Interviewer: The target is a PilT protein domain protein from Acidobacteriaceae.

Target sequence: MRTVVDTNVLLSAIIYSELGSASATNSLVIAAAFGTLTTSAICYAELARRFSNRRNLDALLEQFECAVRGVDESTAFLAGRLFEQYRERGGSRERILADFLIAADAILNADRLLTRDHRFFGTSFDGLVAVAPEDL

Starting binder sequence: SEPTIEEYEAIIREIQRPMAQLRRLLARGDLSRRQRRALEGGLAHLERTLAITKADLEAAKRR

Modelled complex:
Amino acid sequence: MRTVVDTNVLLSAIIYSELGSASATNSLVIAAAFGTLTTSAICYAELARRFSNRRNLDALLEQFECAVRGVDESTAFLAGRLFEQYRERGGSRERILADFLIAADAILNADRLLTRDHRFFGTSFDGLVAVAPEDL
Amino acid sequence: SEPTIEEYEAIIREIQRPMAQLRRLLARGDLSRRQRRALEGGLAHLERTLAITKADLEAAKRR
């Protein structure tokens, strides 16, 4: 099972006193134990806002056995097409290109997306399986 | 901001559910050594988090 995880699950896992943190941690452990766990370079950039030292961010990802995947041209092109199609069908103007890069990465390179925004990802994209931490 | 007593109690219950799940997975006879280490590490992390949250709850009761 290949799992892509987004930023909101990784952030939840590091705030242990927040409701939802244990479910986030558990989902990462299960995903890595029974398959592979990756995050996009886009999510890495979002996480970097919370770390003053890159080594600490890399240690967190290593702790969860979470690899980082760069954005290749196939993923970038699909993301652009998904974004345009979403806008053409009247999708929310609050969604930004980063969301579609994450979706494209999960569609091309994984079996599921682990996210706390599973309603958006689960209903907006054909061929994308979105799961919440609580579903694992 | 600091959780209320009721919020701490909800967090404790939310930690205990995945701990029970991890214990059930660890009872399986078909785990690899890597899988067992990962699940045991996850359970140990949740045990530490539970202990910290219980201590925070007790500190909050004294306010």

Designer: The structures are modeled, and every effect on binding is a prediction drawn from them, not a measurement.

Interviewer: What happens with p.Leu39Glu?

Designer: Leu39, in the binder's second helix, rests against target Ala33 and Phe34. Predicted affinity is much lower, so the starting sequence remains the working design. The mutant has no reliable modeled pose, but a charged carboxylate is probably costly to bury against those nonpolar side chains.

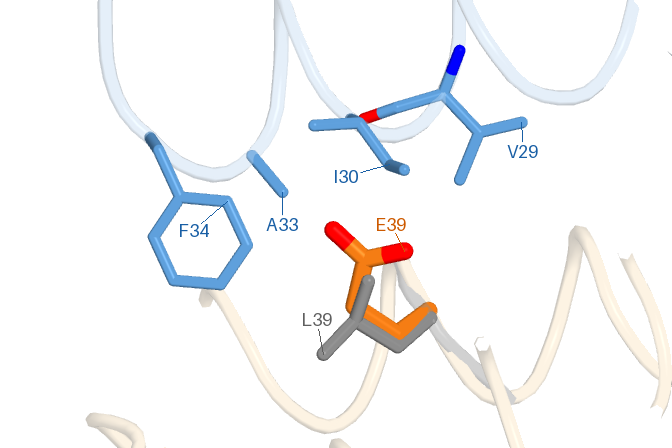
Close-up of p.Leu39Glu laid onto the starting pose, with the old side chain gray, the new one orange, and target Val29, Ile30, Ala33 and Phe34 blue. Here and below, any dashes link polar atoms that lie close in one sampled model; only those that persist from model to model count as bonds in the text.

Interviewer: What about p.Glu14Phe, in the first helix?

Designer: Binder Glu14 touches target Leu19, Gly20 and Ala22, and hydrogen-bonds to the Gly20 backbone and to both the backbone and side chain of Ser23. Predicted affinity is about the same, and the replacement is not kept. The phenylalanine touches only target Leu19. That nonpolar contact, along with new hydrogen bonds from binder Pro18 to target Asn26 and from binder Asp56 to target Tyr16, may offset the losses.

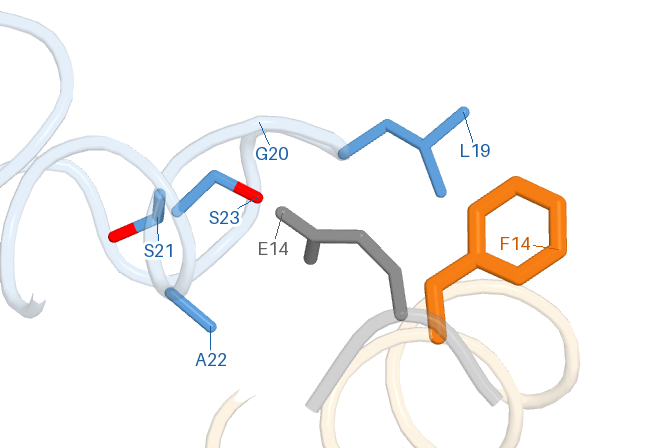
Close-up of p.Glu14Phe with target Leu19, Gly20, Ser21, Ala22 and Ser23.

Interviewer: And p.Gly41Asn?

Designer: Gly41 lies in the binder's second helix and has no lasting contact with the target. Predicted affinity hardly moves, so glycine stays. The asparagine makes no stable contact either, which suggests this position has little bearing on the interface.

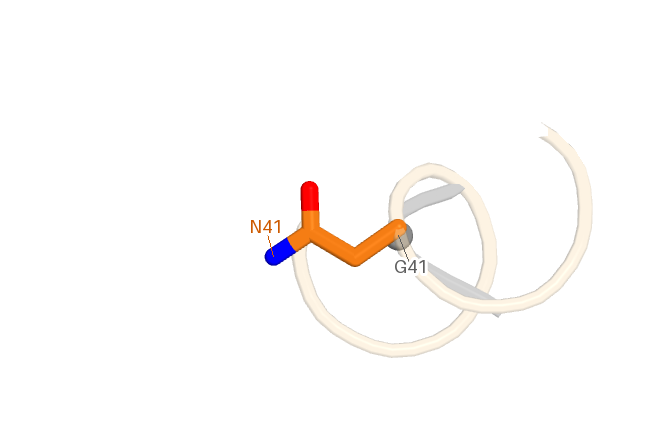
Close-up of p.Gly41Asn, with no target residue near enough to be drawn.

Interviewer: How does p.Ile11Ser fare?

Designer: Ile11, in the binder's first helix, lies against the target loop formed by Ser17, Glu18 and Leu19. Predicted affinity decreases sharply, and isoleucine is retained. Serine has no consistent hold on the loop, and binder Glu14 also loses its packing against target Gly20 and Ala22 and its bond to the Ser23 backbone. The larger hydrophobic side chain seems to seat this stretch of helix, helping its neighbor make contact too.

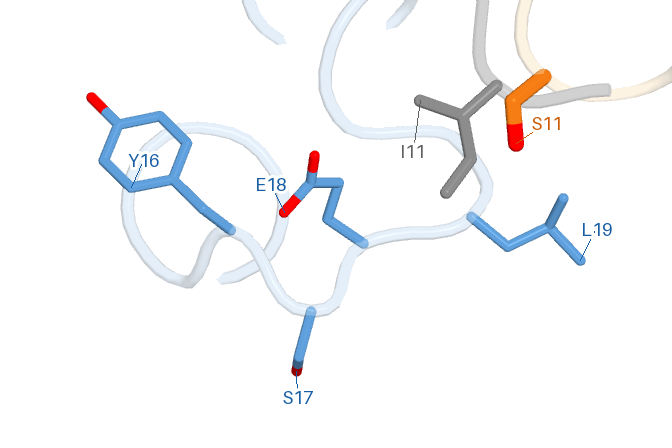
Close-up of p.Ile11Ser with target Tyr16, Ser17, Glu18 and Leu19.

Interviewer: What does p.Leu22Glu do?

Designer: Binder Leu22, further along the first helix, only grazes target Asn26 and Ile30. The mutant's predicted affinity is lower, so it is set aside. The glutamate does press against target Asn26, while binder Thr49 loses contact with target Tyr16. A likely cost is placing a charge, with no salt-bridge partner, near the target's hydrophobic Val29 and Ile30.

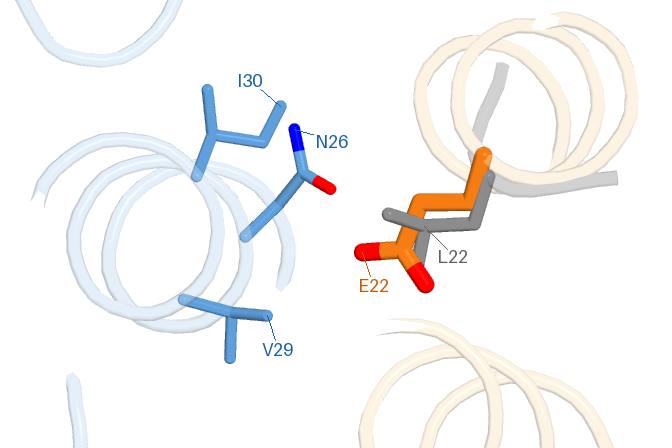
Close-up of p.Leu22Glu with target Asn26, Val29 and Ile30.

Interviewer: Take p.Gln35Phe.

Designer: Gln35, in the binder's second helix, hydrogen-bonds to the backbone of target Ala33 and leans on Phe34. Predicted affinity is far lower, and glutamine stays. The mutant's placement is too uncertain to read contacts from. A phenyl ring cannot make the amide's hydrogen bond, which may be the trouble, and its bulk could add to it.

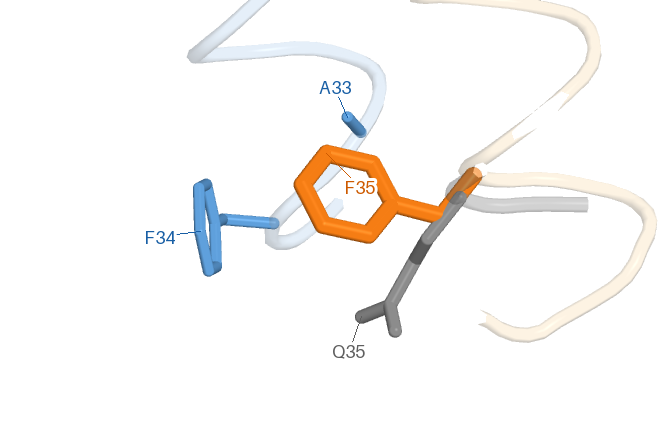
Close-up of p.Gln35Phe with target Ala33 and Phe34.

Interviewer: What comes of p.Thr49Arg?

Designer: Thr49, also in the binder's second helix, touches target Tyr16. Predicted affinity increases, and this mutant becomes the working design. Arginine keeps the Tyr16 contact, reaches target Ser21, and hydrogen-bonds to Ser21, Thr25 and the backbone of Ala13. Its long stem and guanidinium tip appear to engage polar groups beyond threonine's reach. That seems to outweigh the contacts lost between binder Ile11 and target Glu18 and Leu19, and between binder His45 and target Thr25.

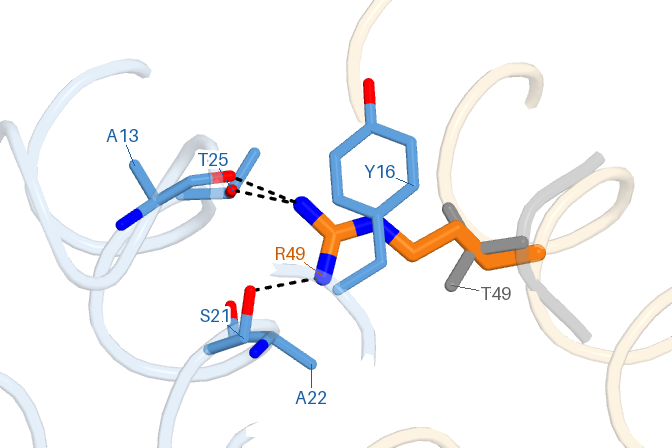
Close-up of p.Thr49Arg with target Ala13, Tyr16, Ser21, Ala22 and Thr25.

Interviewer: With Arg49 in place, what about p.Gln35Leu?

Designer: Binder Gln35 still bonds to the target's Ala33 backbone and touches Phe34. There is a large decrease in predicted affinity, so the working design stands. Leucine fits against both residues but cannot form the hydrogen bond. Binder Leu22, Leu25 and Leu31 also come away from target Asn26, Ile30 and Phe34, respectively. I infer that the glutamine's bond helps position this whole end of the binder.

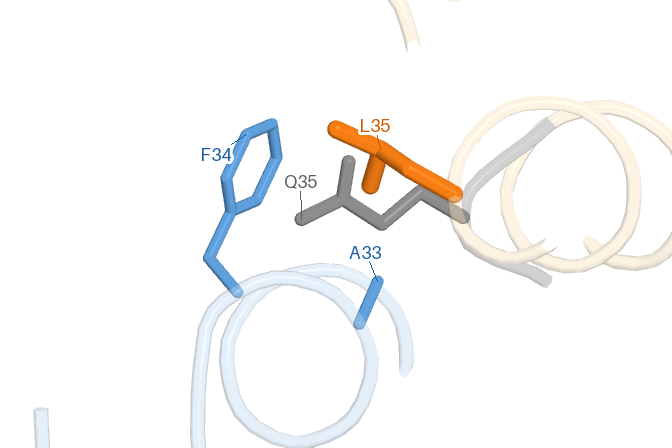
Close-up of p.Gln35Leu in the Arg49 design, with target Ala33 and Phe34.

Interviewer: And p.Pro18Asn?

Designer: Pro18 sits within the binder's first helix, against target Ala22 and Asn26. Predicted affinity is much higher, and Asn18 joins Arg49 in the working design. The asparagine touches target Ala22, Ser23 and Asn26. Its side chain hydrogen-bonds to Ser23 and Asn26, and its backbone also bonds to Asn26. Nearby, binder Pro3 meets target Ser17 and binder Ile11 regains target Leu19, though binder Ile15 leaves target Ala22. The new bonds may contribute, but so may simply removing proline, which lacks a backbone NH and tends to distort a helix.

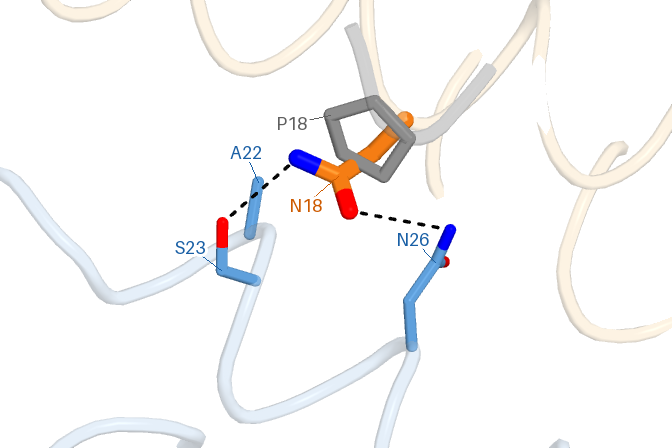
Close-up of p.Pro18Asn with target Ala22, Ser23 and Asn26.

Interviewer: How does p.Gln35Leu behave in this new background?

Designer: Binder Gln35 starts with the same bond to target Ala33 and contact with Phe34. Predicted affinity decreases, though less steeply than before, and the replacement is dropped. Leucine again touches both residues without the bond, while binder Arg28 and Leu31 lose target Phe34. Together with the phenylalanine mutant, this suggests that hydrophobic contact cannot stand in for the amide here.

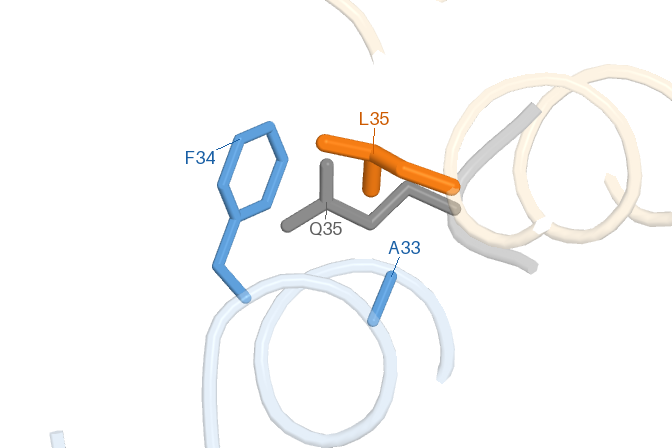
Close-up of p.Gln35Leu in the design carrying Asn18 and Arg49, with target Ala33 and Phe34.

Interviewer: What is the effect of p.Asn18His?

Designer: Binder Asn18 touches target Ala22, Ser23 and Asn26 and bonds to the latter two. With histidine, predicted affinity is lower, so asparagine remains. The ring keeps the packing and the Asn26 bonds, but not the bond to Ser23. Binder Glu14 loses its bonds to Ser23 as well, and binder Leu25 leaves target Phe34, although binder Ala38 and Leu39 pick up target Ala33. The larger ring may crowd the site and shift the helix.

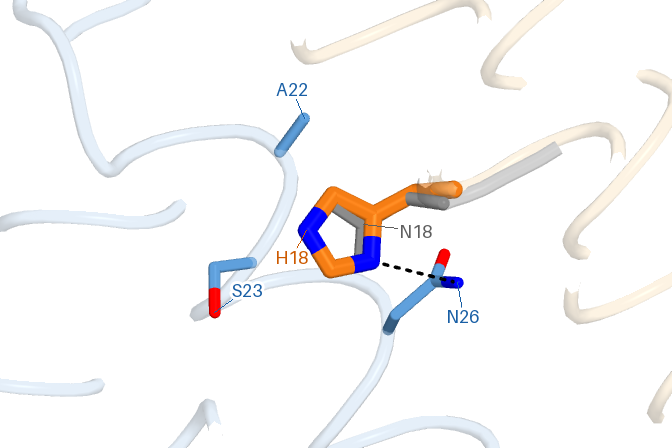
Close-up of p.Asn18His with target Ala22, Ser23 and Asn26.

Interviewer: What about p.Leu22Met?

Designer: In the working design, binder Leu22 rests against target Asn26 and Ile30. Predicted affinity is essentially unchanged, and leucine stays. Methionine keeps Asn26 and trades Ile30 for target Val29. Set beside the glutamate mutant, this suggests the site prefers a nonpolar side chain but is flexible about its shape.

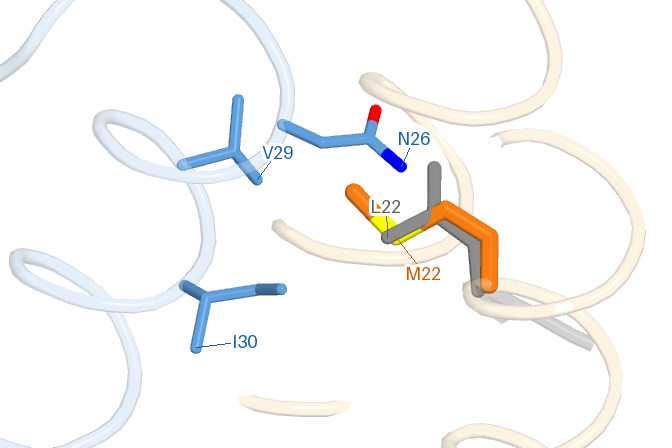
Close-up of p.Leu22Met with target Asn26, Val29 and Ile30.

Interviewer: How does p.Asn18Val compare?

Designer: It replaces the binder asparagine that touches target Ala22 and bonds to Ser23 and Asn26. Predicted affinity stays about level, and the working design keeps Asn18. Valine touches target Ala22 and Asn26 with no hydrogen bonds. Binder Ile15 regains target Ala22, among other small gains, while binder Leu25 and Arg28 lose target Phe34. So asparagine's bonds look dispensable. Proline, histidine, asparagine and valine together fit the idea that this position needs a compact residue with a normal helical backbone.

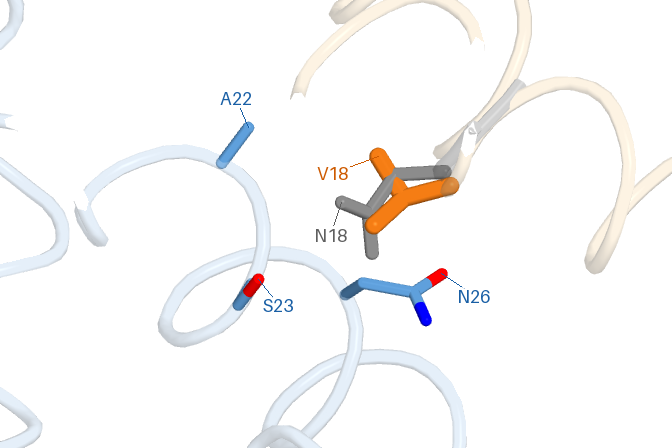
Close-up of p.Asn18Val with target Ala22, Ser23 and Asn26.

Interviewer: What happens with p.Arg28Lys?

Designer: Arg28, in the loop between the binder's helices, lies against target Phe34. No clear change in predicted affinity follows, so it is not adopted. Lysine has no persistent target contact, and binder Leu25 also slips off Phe34. These particular contacts with the ring apparently add little.

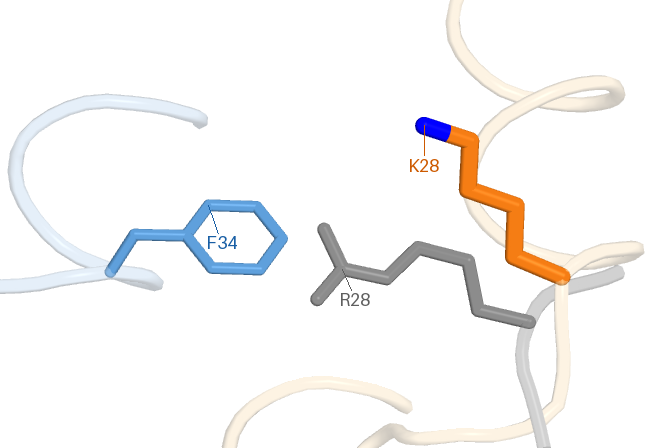
Close-up of p.Arg28Lys with target Phe34.

Interviewer: And p.Pro3Thr?

Designer: Pro3, in the binder's N-terminal loop, touches target Ser17. The mutant's predicted affinity is similar, and proline stays. Threonine does not maintain the contact, which is probably too peripheral to matter much.

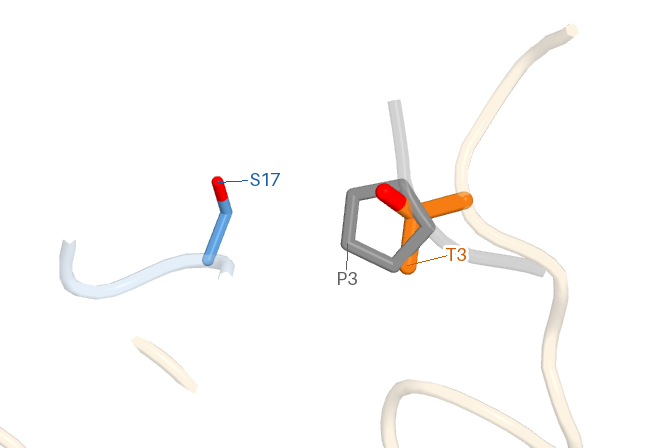
Close-up of p.Pro3Thr with target Ser17.

Interviewer: What does p.Ala10Glu do?

Designer: Ala10, in the binder's first helix, just brushes target Leu19. Predicted affinity holds roughly steady, and alanine is kept. Glutamate likewise only skims Leu19, so its charge can presumably stay in solvent. Binder Leu25 and Arg28 lose target Phe34, a distant change that the local contacts do not explain.

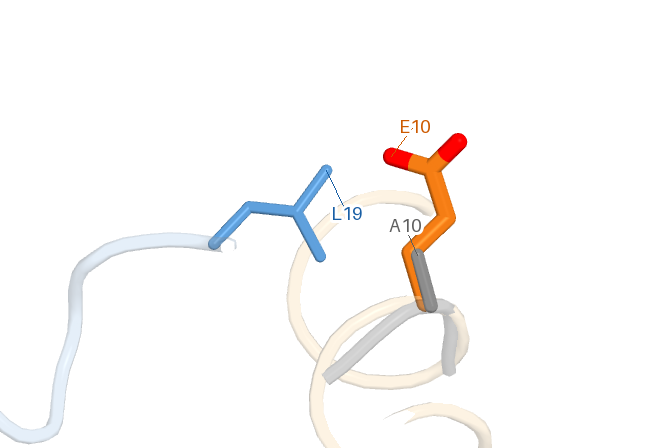
Close-up of p.Ala10Glu with target Leu19.

Interviewer: Which design is best overall?

Designer: The one carrying p.Pro18Asn and p.Thr49Arg. Its predicted affinity is much higher than that of the starting binder, and its interface is modeled with confidence.

Final binder sequence: SEPTIEEYEAIIREIQRNMAQLRRLLARGDLSRRQRRALEGGLAHLERRLAITKADLEAAKRR

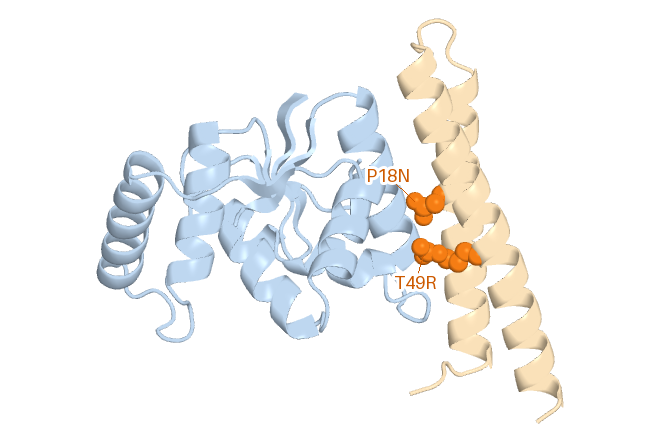
The whole final complex, with the target pale blue, the binder pale orange, and the side chains that differ from the start, Asn18 and Arg49, as orange spheres.

Interviewer: What does this target want from a binder?

Designer: The predictions favor a sizable hydrophobic residue at binder position 11, against the target's Ser17 to Leu19 loop. Position 18, facing target Ala22 and Asn26, does best with a compact residue such as asparagine or valine. At position 49, they favor arginine, long enough to lie along target Tyr16 and bond to Ala13, Ser21 and Thr25.

Toward the other end, they favor nonpolar residues at binder position 22, near target Ile30, and position 39, against target Phe34. Position 35 calls for glutamine, with its hydrogen bond to the target's Ala33 backbone. Binder Arg34 also bonds to the backbone there and forms a salt bridge with target Glu65, but its importance is untested. Binder positions 3, 10, 14, 28 and 41 each tolerate the one replacement tried.

The changes predicted to cost affinity, and so to avoid, are shrinking position 11 to serine, proline or histidine at 18, a negative charge at 22 or 39, and trading the amide at 35 for a hydrophobic side chain.